# Editing a minibinder against ribosomal protein S18-alanine N-acetyltransferase

The target is ribosomal protein S18-alanine N-acetyltransferase from Chloroflexota.

Target sequence: MTSKPNEKSDNYLIFKLRPLQLDDLDAVIEIDRLSLPTPTKKGIYQYELVQNQLAHYRVLVVEGNGRTSELIGFAGFWLMGDEIHVSMIAVHPAWRRKRLGERLLADLLEQAKASQAVLVTLEVREHNTAAQSLYHKYKFEVVGRRKRYYKDTGEDAILMTLFLT

Starting binder sequence: DELKEDLLDFYAKQIERYKAFVKARYEYLLRKEGDKADEIFKEFLKSAKRLYEDFIKVYEKVKQ

Co-folded model of the target and the binder:
Amino acid sequence: MTSKPNEKSDNYLIFKLRPLQLDDLDAVIEIDRLSLPTPTKKGIYQYELVQNQLAHYRVLVVEGNGRTSELIGFAGFWLMGDEIHVSMIAVHPAWRRKRLGERLLADLLEQAKASQAVLVTLEVREHNTAAQSLYHKYKFEVVGRRKRYYKDTGEDAILMTLFLT
Amino acid sequence: DELKEDLLDFYAKQIERYKAFVKARYEYLLRKEGDKADEIFKEFLKSAKRLYEDFIKVYEKVKQ
């Protein structure tokens, strides 16, 4: 056997959701940097993960086709009593347009139901019509707007809430 | 230090996000419930005050 084993023998991809772990932080920060004009610093994520009991983070990893497990997206939220406040849903740019943001949202909603949350709320850019359409599909309703919330574009934030009860 | 200041700024922004949500919920209730909005919001506000206090504890822990 003179060549590398064919690690692509199964010829399919497996996407998994799990809690964020400290070893994931470099990958999370890379996705954050690629996704936001003002990325959140590593120390803040580390503090959130270790010191803030309200904060919860989930990661999306891909396996198969001979690849090692690769972190390709994450979601963060705060569980405040019986309310879920989403801080971020992000997918690595190389993996966009495969409905992976929807997988992260669906996983977050499963966490919300498991914790008996009565609502999930988030903010989204006014011109991000794709994300807004996704949230409407999952029965989020527009509850408000924050003018010029996004500093990079001057866009308003649309506040959208899913009421679970 | 620099991390501490970054954390304080981060959590101050989250407090402001929460306040904006509370205001938006009242305005939403006015649209959906009309005359019942104030009563519903008063009950929500009791919970929101407790959650705000818990949120402030996170901020104060950073200050230490």

Every structure and outcome here is a computer prediction, and none is a laboratory measurement.

1. The first design makes the edit F55Y in the binder's second helix, where the phenylalanine rests against the target's W78 and M80. Predicted affinity is about the same, so F55 stays. Tyrosine touches the same residues, and its hydroxyl seems to add nothing useful.

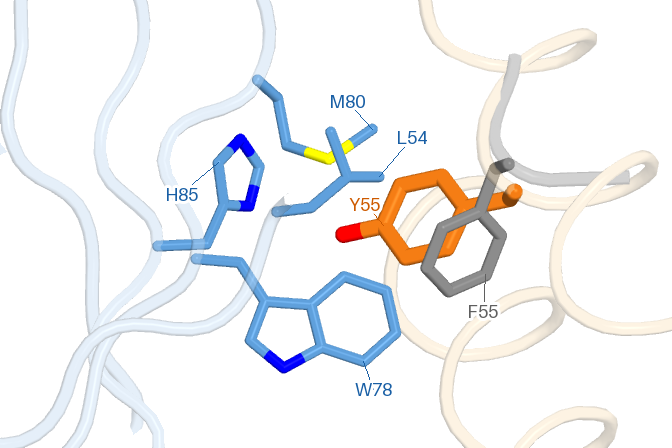
F55Y, with the old side chain in gray, the new one in orange, and target residues L54, W78, M80 and H85 in blue. Here and below, any dashes link polar atoms that lie close in one sampled model; the discussion ignores those that don't recur across predictions.

2. In the first helix, A20E replaces an alanine that lies against the target's R146. The modelled interaction hardly changes, and the edit is dropped. Glutamate still touches R146 but forms no salt bridge: neighboring opposite charges do not always pair.

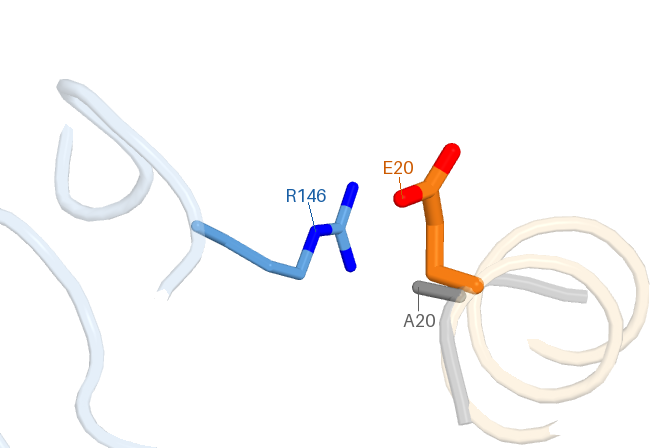
A20E beside the target's R146.

3. K61N shortens a lysine near the binder's C-terminus that hydrogen-bonds to the side chain and backbone of the target's Q51. Affinity is expected to hold steady, and K61 remains. Asparagine only grazes the target's Y47, and binder E2 loses its salt bridge to target K41, so these polar links may be dispensable.

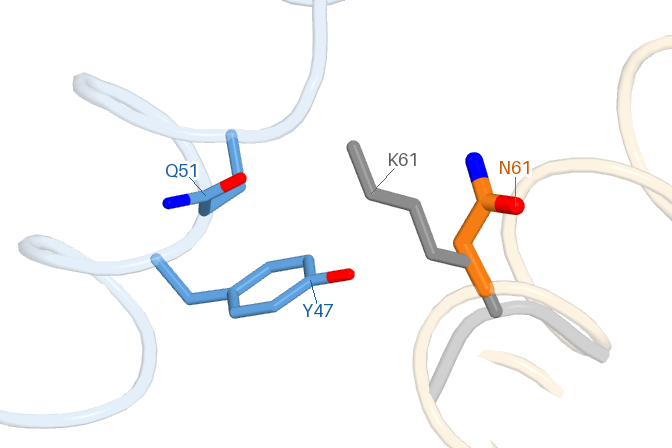
K61N with target residues Y47 and Q51.

4. F44K puts a positive charge in the second helix, where phenylalanine just brushes the target's E83. The complex is predicted to be about as stable as before, and the edit is set aside. Despite the nearby acid, lysine finds no lasting contact.

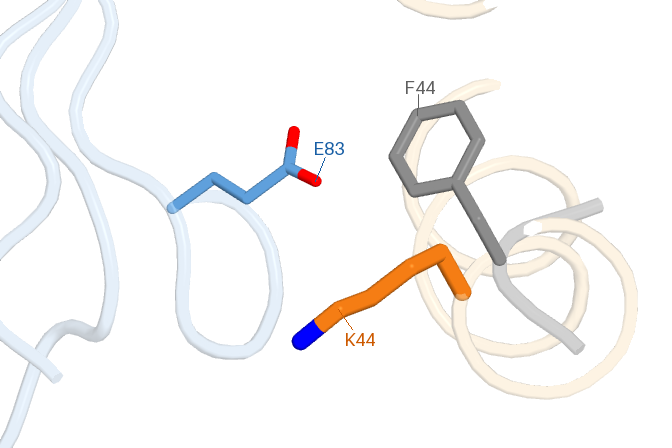
F44K near the target's E83.

5. F44Y adds a hydroxyl to that same ring at the fringe of the target's E83. This edit is expected to enhance affinity, giving a new best design so far. Tyrosine lies against E83 and hydrogen-bonds to it. The rigid ring probably holds its donor in place, as the flexible lysine could not.

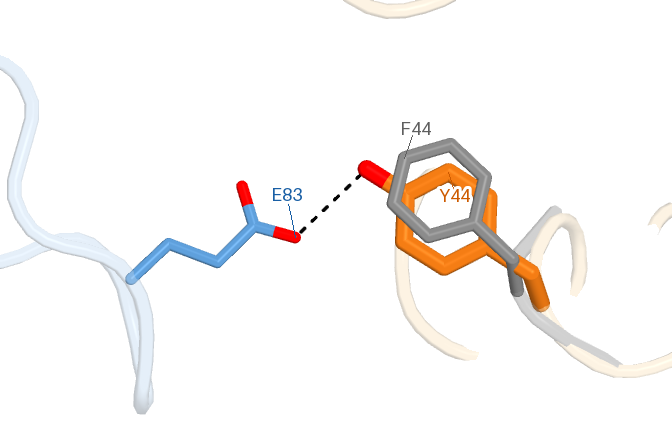
F44Y near the target's E83.

6. Next, Y28V and L51R are made together. Y28, in the first helix, hydrogen-bonds to the target's E141 and touches its V143 and F163; L51, in the second, meets its M80 and E83. Predicted affinity is level with the best design so far, and neither edit is kept. Valine retains only V143, while arginine adds salt bridges to the target's D82 and E83. A loss and a gain may be cancelling.

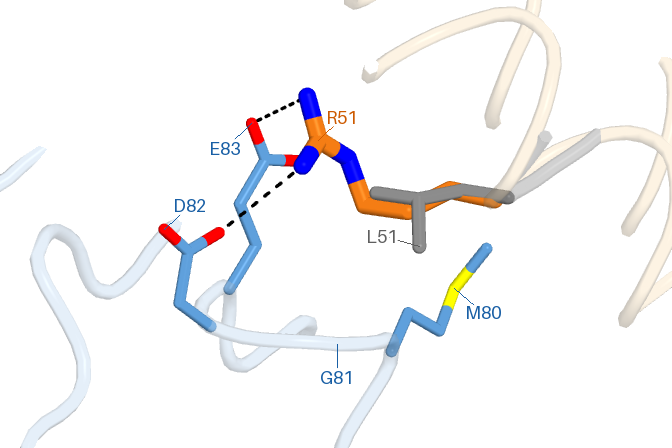
L51R with target residues M80, G81, D82 and E83.

7. Y28E and F55R place charges where the binder's aromatic rings meet the target's E141, V143 and F163, and its W78 and M80, respectively. The pair is predicted to destabilize the complex severely and is discarded. E28 sits close to the like-charged E141, and R55 lies on a hydrophobic patch, although it hydrogen-bonds to the target's H85. Elsewhere, binder K23 approaches target R146, and the binder's Y18 and Y44 lose their M80 contact and E83 hydrogen bond. Repulsion and the cost of desolvating arginine are plausible causes, but neither edit is tested alone.

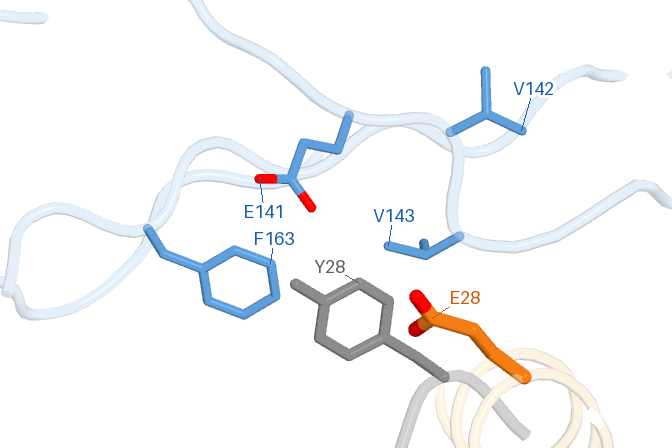
Y28E with target residues E141, V142, V143 and F163.

8. F10Y alters a first-helix ring that contacts the target's I44, E48 and W78. Little happens to predicted affinity, so F10 stays. Tyrosine keeps I44 and E48, leaves W78 and makes no hydrogen bond to the target.

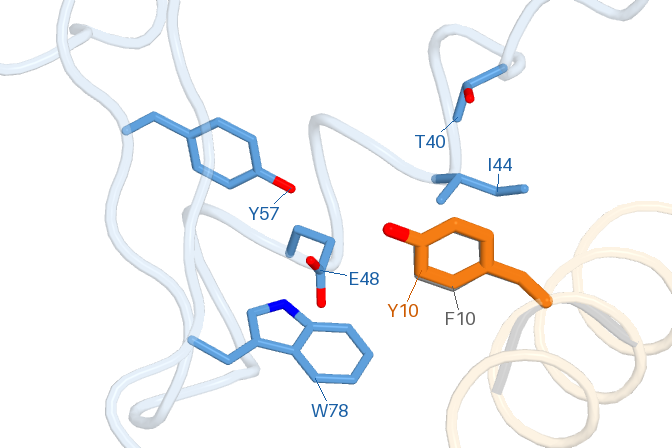
F10Y among target residues including I44, E48 and W78.

9. A24L enlarges a first-helix alanine next to the target's V143. The modelled interaction is essentially unchanged, and the edit is not kept. Leucine reaches the target's G144 and L159 instead, while binder R25 slips off target F163, which looks like an even trade.

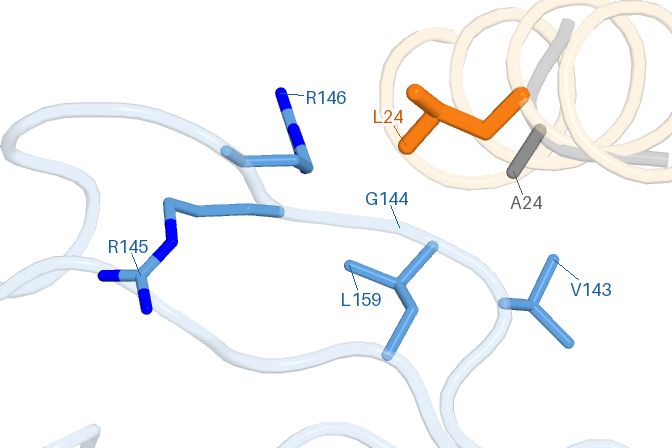
A24L with the target's V143 to R146 and L159.

10. One position along, R25W replaces the arginine that leans on the target's F163. No real shift in affinity is expected, and the edit is dropped. Tryptophan also meets F163, but its bulk finds no further partner.

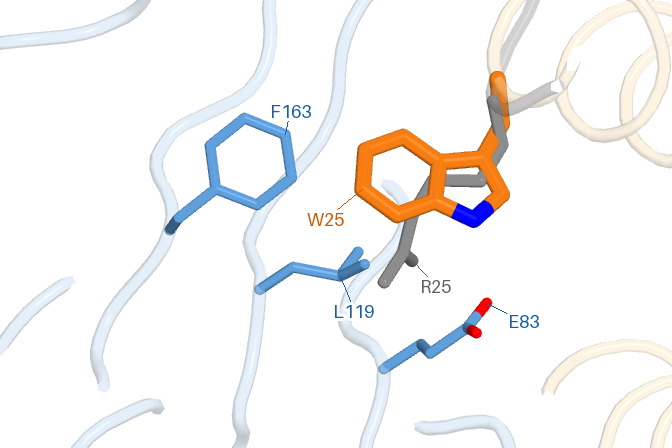
R25W with target residues E83, L119 and F163.

11. F10H and Q14F change neighboring turns of the first helix, where F10 touches the target's I44, E48 and W78, and Q14 also touches W78. Predicted stability stays about level, so neither is carried forward. Histidine keeps only I44, while F14 spreads across the target's W78, M80 and H85, perhaps making up the difference.

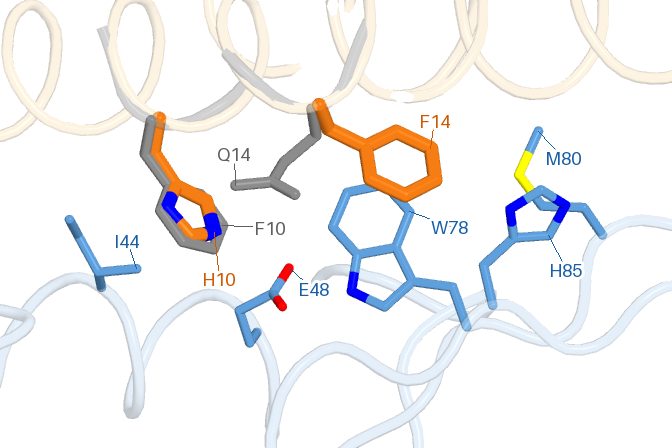
F10H and Q14F with target residues I44, E48, W78, M80 and H85.

12. K13G removes a first-helix side chain that has no consistent contact with the target. The edit is predicted to be neutral, and K13 remains. Glycine makes no contact either, and its tendency to loosen helices has no evident cost here.

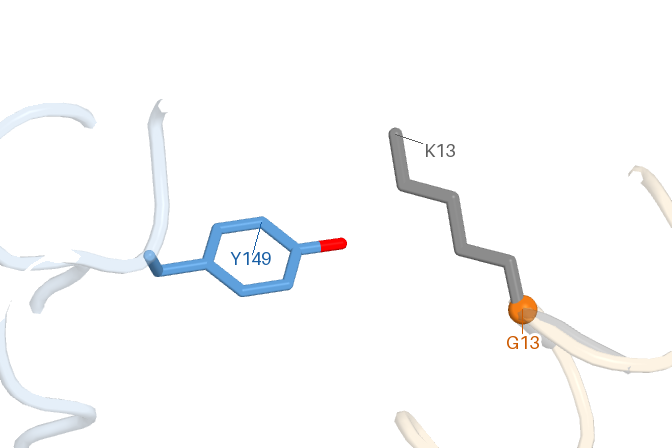
K13G with the target's Y149.

13. L51N swaps the leucine against the target's M80 and E83 for a small polar residue. The modelled interaction gets stronger, and N51 joins Y44 in the best design so far. Asparagine stays against M80 and hydrogen-bonds to its backbone. A short amide likely suits the main chain here, offering a bond that leucine's side chain cannot make.

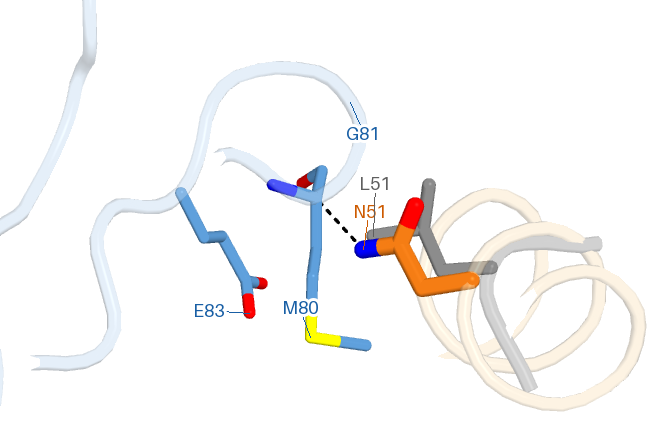
L51N with target residues M80, G81 and E83.

14. Early in the first helix, L7F replaces a leucine nestled against the target's I44 and Y47. It is expected to reduce affinity, so L7 stays. The ring also reaches the target's G43, but binder L3 loses that contact, and the binder's E2 and K61 lose their links to the side chains of target K41 and Q51. The larger residue may disturb how this end of the binder sits.

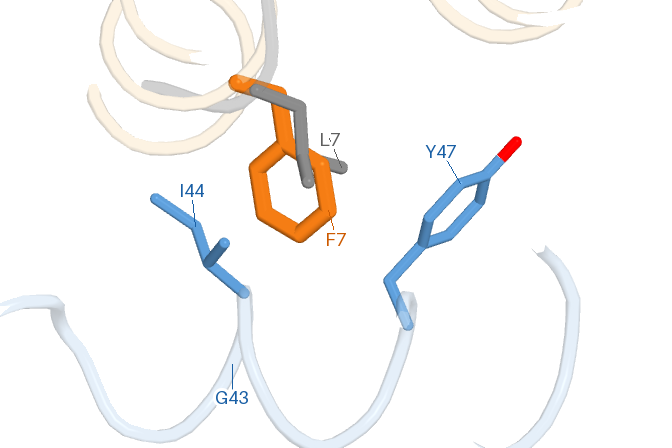
L7F with target residues G43, I44 and Y47.

15. Q14M makes the binder residue beside the target's W78 more hydrophobic. Predicted affinity barely moves, and Q14 is retained. Methionine still touches W78, while binder A24 meets target V143 and binder N51 bonds to the backbone of target G81. The contacts do not explain why these additions bring no gain.

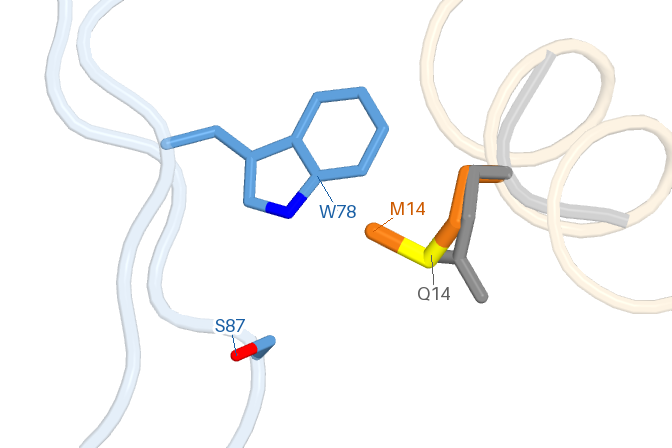
Q14M with target residues W78 and S87.

16. R25Y and F55M edit both helices, where arginine contacts the target's F163 and phenylalanine its W78 and M80. Together they are predicted to stabilize the complex, and both enter the best design so far. The new residues keep the same partners, but binder Y18 now touches and hydrogen-bonds to target E83, and binder K32 forms a salt bridge with target E141. The helices may settle into a closer fit, though neither edit can be credited alone.

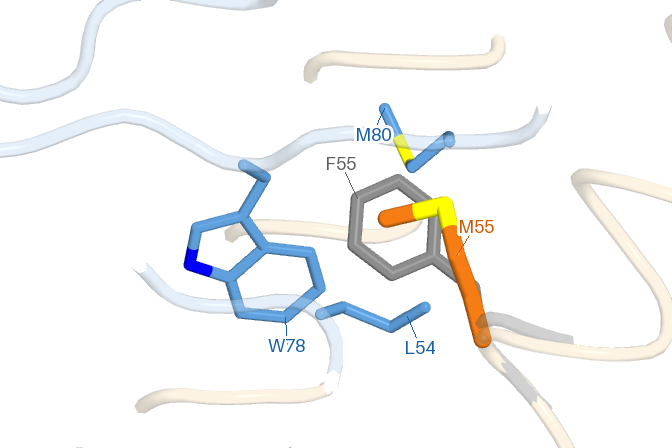
F55M with target residues L54, W78 and M80.

17. V22I slightly enlarges a first-helix residue that does not engage the target. Expected affinity is much the same, and V22 stays. Isoleucine does not engage it either, which probably accounts for the result.

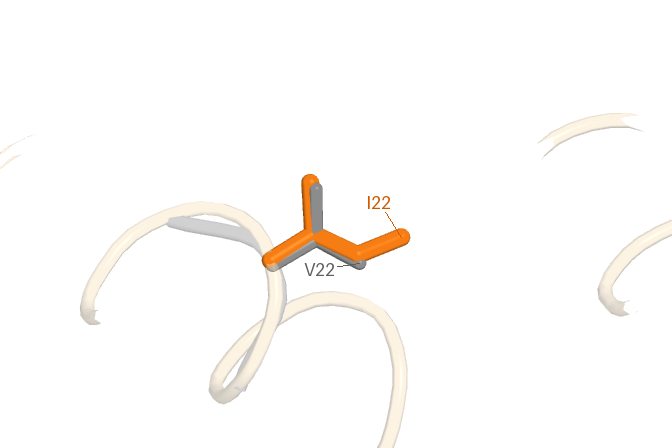
V22I, with no target residue close enough to be drawn.

18. F10Y and Y11F move a hydroxyl between adjacent binder rings. F10 touches the target's I44 and E48, while Y11 lies against its Y47, E48 and W78 and hydrogen-bonds to E48. The modelled interaction is about as strong as before, and the swap is not kept. Y10 takes over the bond to E48, and F11 meets the target's Y47, N52 and W78. Apparently either position can supply the donor.

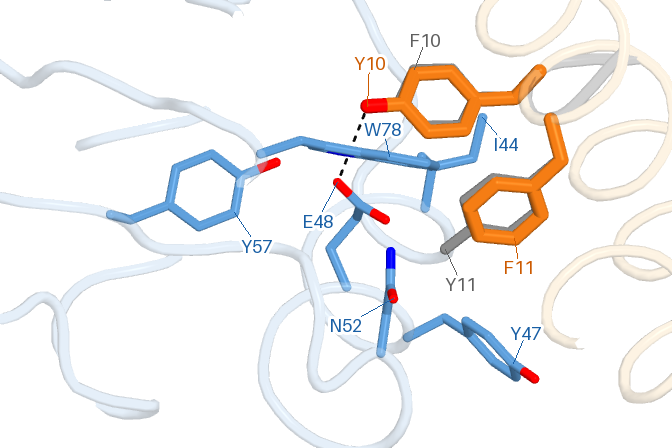
F10Y and Y11F among target residues including I44, Y47, E48, N52 and W78.

19. Y25R and N51L restore starting residues. Y25 rests on the target's F163, and N51 hydrogen-bonds to its E83 and the backbone of its M80 and G81. The modelled interaction gets weaker, so Y25 and N51 remain. Arginine still touches F163 and leucine meets M80 and E83, but asparagine's bonds vanish, as do the links from binder Y18 to E83 and binder K32 to target E141. Losing N51 probably contributes, given design 13, while the share of Y25R is unknown.

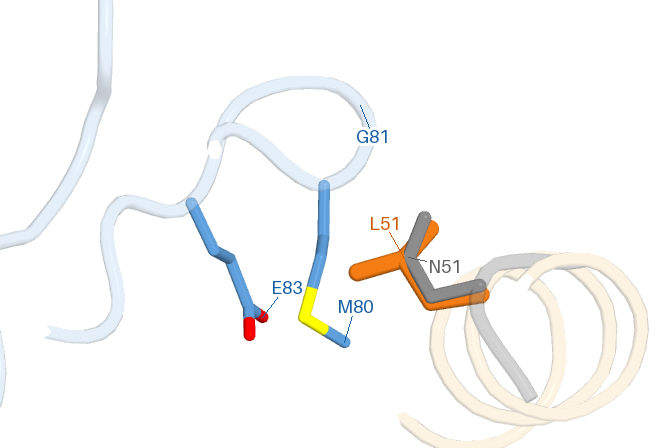
N51L with target residues M80, G81 and E83.

The best design overall is design 16, which carries R25Y, F44Y, L51N and F55M. Its interface is modelled with confidence, and its predicted affinity is far higher than that of the start.

Final binder sequence: DELKEDLLDFYAKQIERYKAFVKAYYEYLLRKEGDKADEIFKEYLKSAKRNYEDMIKVYEKVKQ

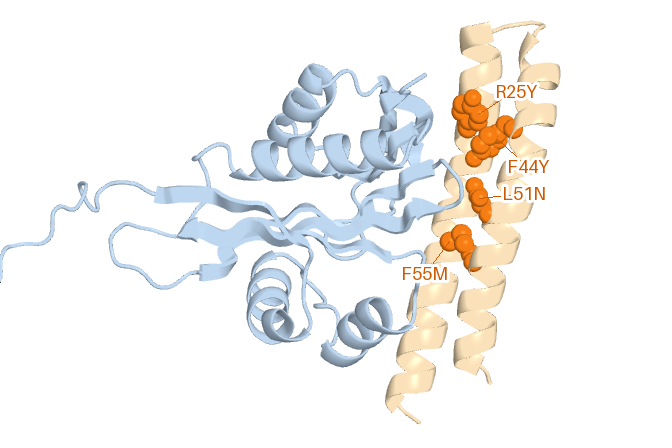
The final complex, with the target in pale blue, the binder in pale orange, and side chains that differ from the start as orange spheres.

For this target, the predictions favor a broad hydrophobic face. The binder's L7, F10 and Y11 cover the target helix bearing I44, Y47 and E48, with a tyrosine at position 10 or 11 bonding to E48. Binder Y18, F21 and M55 cover the target's strands around W78, M80, H85 and L119, while Y25 and Y28 reach its F163. Salt bridges join binder D6, R17 and K32 to target K41, E123 and E141, though no edit tests them directly.

The clearest predicted gains come from neutral hydrogen-bonding side chains facing the target's M80 to E83: tyrosine at binder position 44 and asparagine at 51. Tyrosine at 25 and methionine at 55 are favored as a pair. The predictions argue against a bulky phenylalanine at 7, and against combining an acid at 28, beside the target's E141, with arginine at 55, on its W78 and M80. Simply placing an opposite charge near a charged target residue, as at binder positions 20 and 44, brings no predicted benefit.